A protein surface crowded with arginines poses an awkward chemical problem. Each arginine ends in a positive charge but reaches it through a greasy stalk, so a binder can answer it with an acid, with nonpolar packing, or with both. Our example is the protein component of ribonuclease P from Actinomycetes, and the binder is a helical miniprotein of 68 residues.

Target sequence: MLPAGARLTSSESFRRCVREGRRAGSRTLVLHLCEPGHPDGDERPAQVGFVVGRAVGGAVVRNRARRRLRHLVRERLAELPAGSTLVVRALATAGEASYDELRADLARCLERVVPPATRPASRAGEPVTS

Starting binder: SAEEEAERLKRRLRDFLRERAGNFDELDEDPAYFQVDEFIESGEYDGEFTEEEVDAFGDEAIEELKAQ

The two are predicted to dock like this:
């Protein structure tokens, strides 16, 4: 389960992100990432929304895919730029994919939409100065 | 009763979707499924329903809204 502050709730933000965000696709997932629209000091955690629609399967299959994707994204929240919006869309193949396949696809898509400069500080020994 | 509770939740979910997702795109269900996810995460259905049951109610609500 994502922290409450990391849940995308706004339909307007959702639609803008899908329309205008950076896009990366894979066999099981499509990601959209959009930068914060606010440059000021209202720093918010990144917000993530999920789309697991009828193409994935019935309610049982969709619920499982949603929980697995939510867990996978929770592990990588620190990789997202502050204030950004991420939309994770499951493709039809996501319903039958293994957990490892979803994990690999998510990681690949994140590398394509998120600049390396936003990697978690807990990994680096040195603060970002430039 | 359980049946009354289910009907009440379906109505709430349909209203929730109409307010948040149903004001626009009849060609694309993704905004509706996004809002079903948000409804589930909000926990407003505590008690007698599982996430899977709420998801199934979401399918019904989406079909009903599309038929409007």
């Amino acid at each position: 389960m994502l922290p409450a502050g990391a849940r995308l709730t706004s339909s307007e933000s959702f639609r803008r992100c899908v329309r205008e965000g950076r896009r990366a696709g894979s066999r099981t997932l499509v990601l959209h990432l959009c930068e914060p629209g606010h440059p000021d000091g209202d720093e918010r955690p990144a917000q993530v929304g999920f789309v697991v629609g009828r193409a994935v399967g019935g309610a049982v299959v969709r619920n499982r895919a949603r929980r697995r994707l939510r867990h996978l994204v929770r592990e990588r929240l620190a990789e997202l730029p502050a204030g950004s919006t991420l939309v994770v869309r499951a493709l039809a193949t996501a319903g039958e994919a293994s957990y490892d396949e979803l994990r690999a696809d998510l990681a690949r898509c994140l590398e394509r939409v998120v600049p390396p400069a936003t990697r978690p500080a807990s990994r680096a020994g040195e603060p970002v100065t430039s | 009763s359980a049946e009354e509770e289910a009907e009440r939740l379906k109505r709430r979910l349909r209203d929730f979707l109409r307010e948040r997702a149903g004001n626009f795109d009849e060609l694309d269900e993704d905004p509706a499924y996004f809002q079903v996810d948000e409804f589930i995460e909000s926990g407003e259905y505590d008690g007698e329903f599982t996430e899977e049951e709420v998801d199934a109610f979401g399918d019904e609500a989406i079909e009903e809204l599309k038929a409007q």

All structures and binding effects here are predicted by computation, not measured in a laboratory. Each candidate is built on, and compared with, the template, meaning the best design so far.

We begin with E38R in the binder's second helix, where E38 forms a salt bridge with target R7 and packs against T9. All told, the variant is predicted to bind about as strongly as before, so the template stays. R38 keeps the T9 contact but loses the bridge, and binder F34 slips off T9. The bridge seems dispensable.

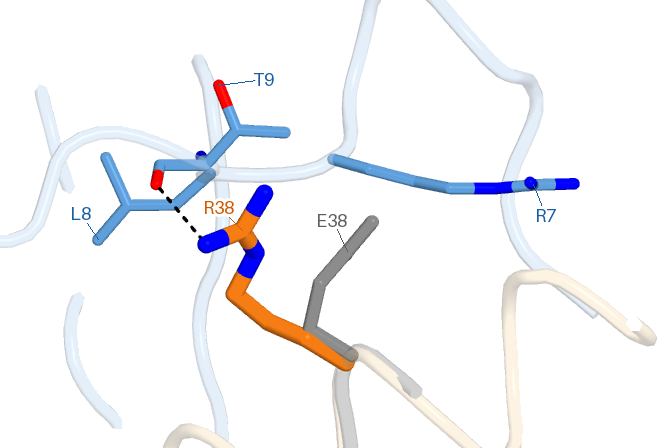
E38R beside target R7, L8 and T9, with the old side chain gray, the new one orange and the target's residues blue. Throughout, dashed lines are the polar contacts of just the one model drawn; the text follows the consensus of the predictions, so the two can differ.

The next candidate is E38R+E63D, which replaces that same glutamate along with E63, a third-helix partner of target R54. Swapping in the pair is expected to make a stronger binder, and it becomes the template. R38 now hydrogen-bonds to the target's T9 backbone, while D63 keeps the salt bridge to R54. Since E38R alone changes little, the shorter acid probably contributes, though it may need R38 to do so.

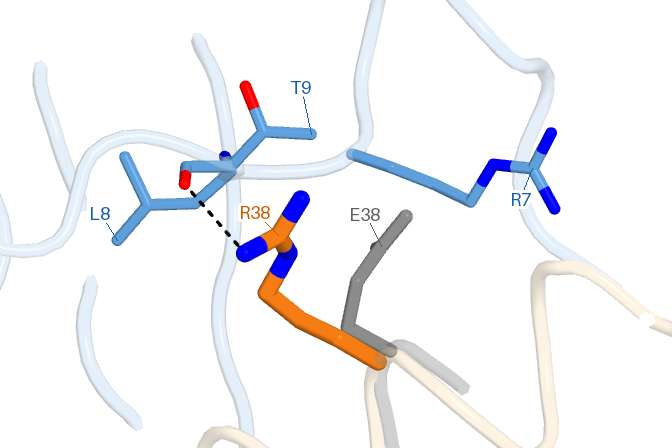
The E38R substitution with target R7, L8 and T9.

Y33F+D37N alters the second helix. Y33 lies against target V52 and G53 and hydrogen-bonds to R54, while D37 packs on R66 and forms salt bridges with R66 and R70. Basically, the pair pushes predicted binding downward and is dropped. F33 still packs but has no hydroxyl to offer, and neutral N37 trades the salt bridges for hydrogen bonding to R66. Either loss could be responsible.

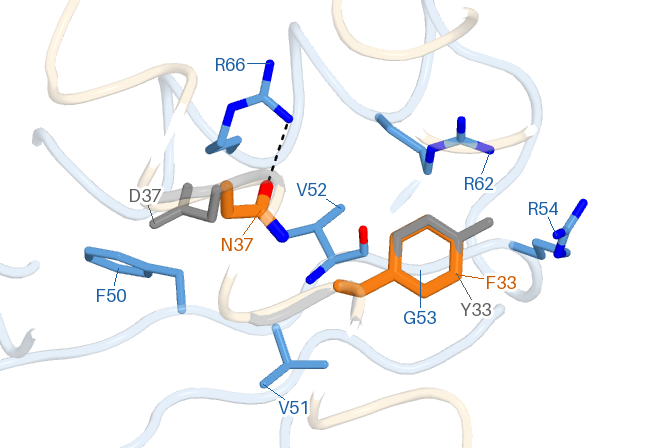
Y33F+D37N among target residues including V52, G53, R54 and R66.

F34L replaces a second-helix ring that rests on target L8, F14 and G49. Binding-wise, the variant is severely impaired in the model, and F34 stays. Leucine touches the same residues, so the list of neighbors does not explain the loss. Presumably a broad, flat ring fills this nonpolar patch better than a smaller, branched chain.

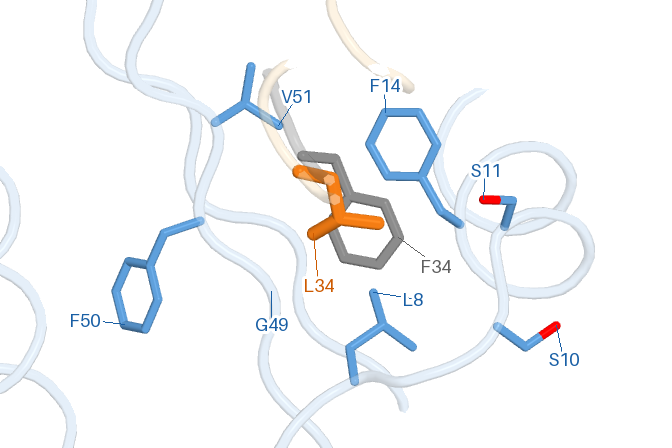
F34L with target L8, F14, G49 and their neighbors.

One turn earlier comes P31L, where the proline touches only target F14. The computed outcome for engagement of the target is an improvement, and L31 joins the template. Leucine spans target S11, F14 and R15. Meanwhile binder F34 regains T9, Q35 hydrogen-bonds to the T9 backbone, and D59 packs against target R54. The longer side chain likely extends the nonpolar contact and helps seat the helix.

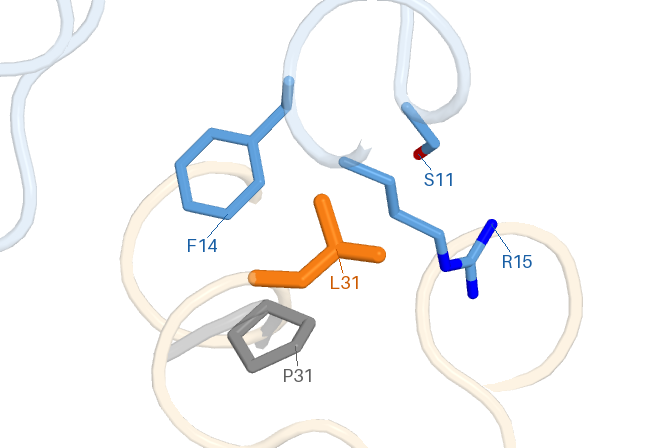
P31L facing target S11, F14 and R15.

L31T+F34Y changes that leucine, which covers target S11, F14 and R15, together with the ring on L8, T9, F14 and G49. Owing to these substitutions, the modelled complex weakens greatly, and neither is kept. T31 falls short of R15, Y34 loses L8 and T9, and binder Q35 lets go of the T9 backbone. Both add a hydroxyl to a largely greasy contact, a plausible cost, but we cannot divide the blame.

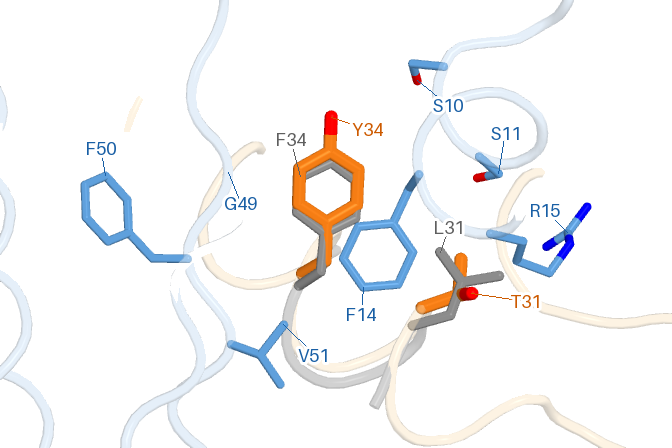
L31T+F34Y near target S11, F14, R15 and G49.

In the third helix, E51D shortens an acid that only grazes target N63 and R67. All told, the variant is predicted to bind no differently, and the template keeps E51. D51 just brushes N63, and binder Q35 loses its bond to the T9 backbone. So light a contact apparently tolerates either length.

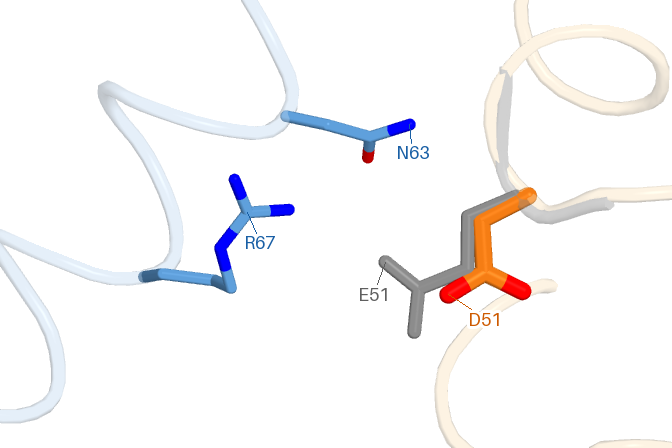
E51D near target N63 and R67.

K66E reverses a charge near the end of that helix, where binder K66 has no lasting contact with the target. Swapping it in is expected to leave a weaker binder, so K66 remains. E66 finds no steady partner either. Binder G22 gains a backbone hydrogen bond to target R15, but D59 loses its packing and salt bridge with R54. The effect may be indirect, and it cautions against assuming that more acid always suits a basic target.

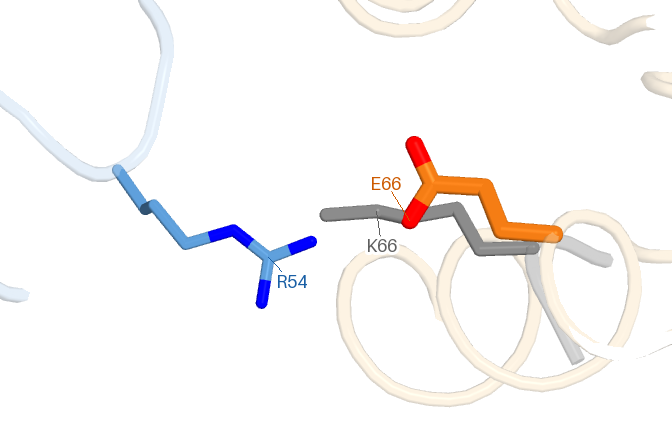
K66E in the vicinity of target R54.

D55L replaces a third-helix aspartate that packs on target A59 and forms salt bridges with R62 and R66. Basically, it pushes predicted binding upward, and the template takes on L55. Leucine lies against target A59, R62, N63 and R66. Binder I40 now packs on R66 in place of D37, and binder E41 and E51 both pair with its charge. The likely lesson is that leucine can cover the arginine stalks while nearby acids attend to the tips.

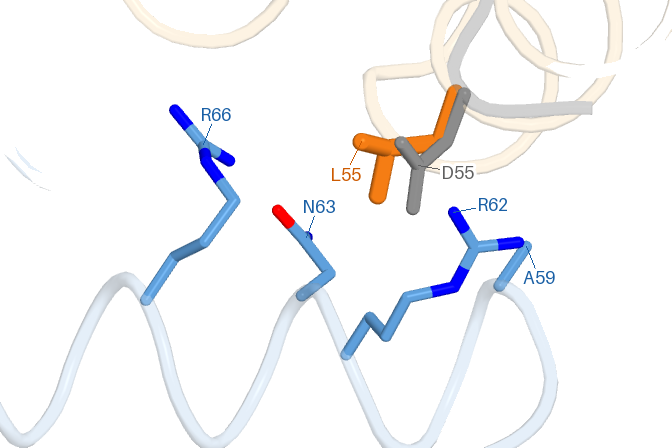
D55L among target A59, R62, N63 and R66.

One turn along is D59Y. Binder D59 packs against target R54 and forms salt bridges with R54 and R62. Binding-wise, the variant is predicted to be badly impaired, and it is discarded. Y59 hydrogen-bonds to the target's V52 backbone, bonds to R54 through its own backbone and packs on R62. However, the salt bridges vanish, as does the bond from binder Y33 to R54. Neutral contacts seem a poor exchange for a charge between these arginines.

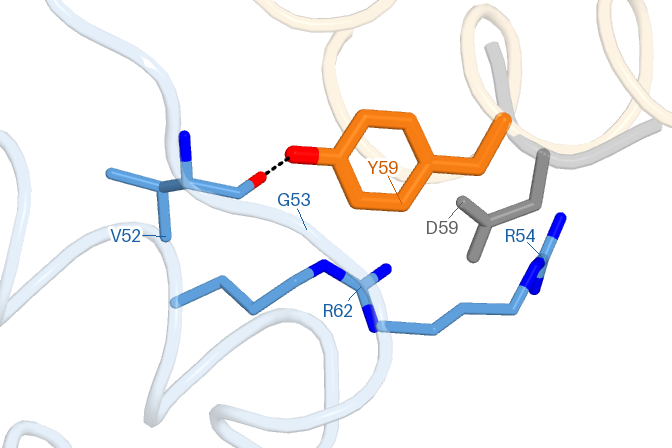
D59Y with target V52, G53, R54 and R62.

R12A trims a first-helix arginine that has no steady contact with the target. The predicted outcome for engagement is essentially no change, and the template stands. A12 makes no lasting contact either, as we would expect of a position outside the interface.

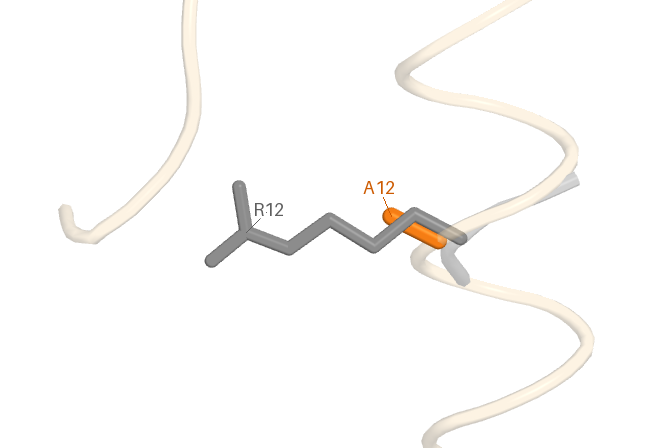
R12A, with no target residue close enough to be drawn.

L31W puts the largest side chain where leucine meets target S11, F14 and R15. Owing to this substitution, the computed complex weakens, so L31 is retained. Tryptophan touches S11 and F14 but misses R15. Binder F34 and Q35 lose their contacts with T9, and binder E29 pairs with target R54 as D59 stops doing so. Shape probably matters more than bulk, since proline, threonine and tryptophan all miss the arginine that leucine reaches.

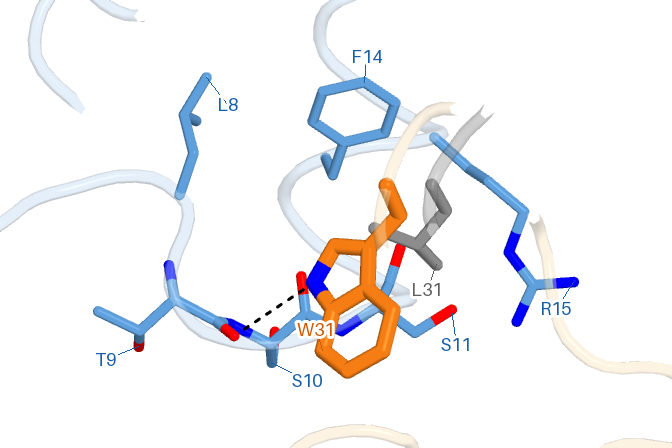
L31W beside target S11, F14, R15 and the loop from L8 to S10.

L55S places a small polar residue where leucine covers target A59, R62, N63 and R66. All told, the variant is predicted to bind more weakly and is set aside. Serine reaches only A59, and binder I40 and E41 leave R66, with E41 turning toward target R7. Like aspartate, serine lacks leucine's nonpolar surface, which suggests that the earlier gain comes from packing and not merely from removing a charge.

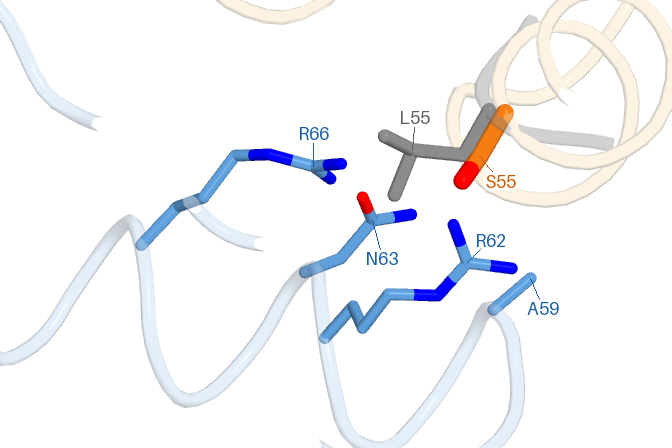
L55S with target A59, R62, N63 and R66.

D37P falls within the second helix, at the aspartate that bridges target R66 and R70. Swapping in proline is expected to leave a far weaker binder, so D37 stays. P37 merely packs on R66. Binder I40 and E41 lose that arginine, and R38 loses its bond to the target's T9 backbone. The missing charge probably hurts, as it may with asparagine, and proline may also distort the helix because it lacks a backbone NH.

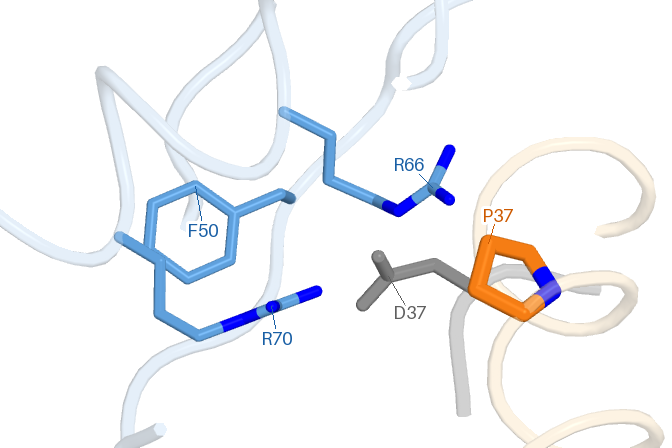
D37P near target F50, R66 and R70.

D30M replaces a second-helix acid that rests on target V51 and pairs with R89. Basically, it pushes modelled binding downward and is not carried forward. Methionine touches more of the target, namely F14, V18, V51 and R89, but cannot form the salt bridge. Here the added packing apparently fails to repay the lost charge pair.

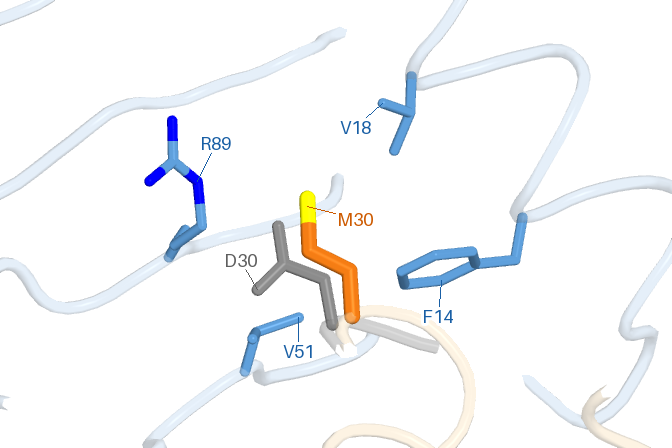
D30M among target F14, V18, V51 and R89.

E26D+A56E combines a loop position that has no steady target contact with a third-helix alanine that skims target A59. Binding-wise, the variant is about unchanged in the prediction, and the template is left alone. D26 remains unengaged, while E56 packs on A59 without finding a charged partner. Neither seems to add much.

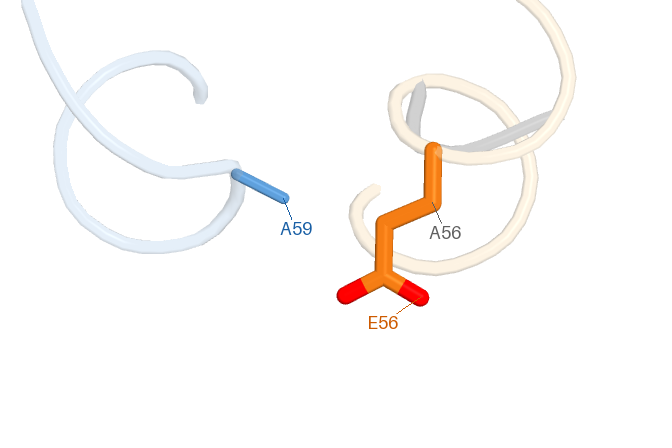
The A56E substitution next to target A59.

The best design overall therefore carries P31L+E38R+D55L+E63D. It is predicted to bind far better than the starting binder, and its interface is modelled with confidence.

Final binder: SAEEEAERLKRRLRDFLRERAGNFDELDEDLAYFQVDRFIESGEYDGEFTEEEVLAFGDEAIDELKAQ

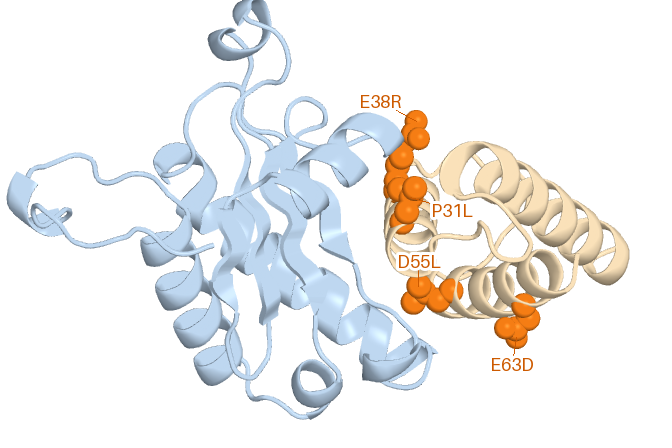
The whole final complex, with the target pale blue, the binder pale orange and the side chains that differ from the start shown as orange spheres.

What, then, does this target want? The predictions favor nonpolar side chains of the right shape: phenylalanine at binder position 34 over target L8, F14 and G49, leucine at 31 reaching from F14 to R15, and leucine at 55 across A59 and the stalks of R62 and R66. Around them they favor acids, with binder D30 facing target R89, D37 facing R66 and R70, and D59 between R54 and R62. Binder D63 and R38 are favored as a pair, and Y33 is worth keeping, although it is never varied alone. Binder positions 12, 26, 51 and 56 appear tolerant of the changes tried.

The predictions argue against replacing F34, against smaller or bulkier residues at 31, against short polar ones at 55, against proline at 37, and against reversing the charge of binder K66. Trading an acid for packing is favored at 55, where neighboring acids take over the pairing with target R66, but not at 30 or 59.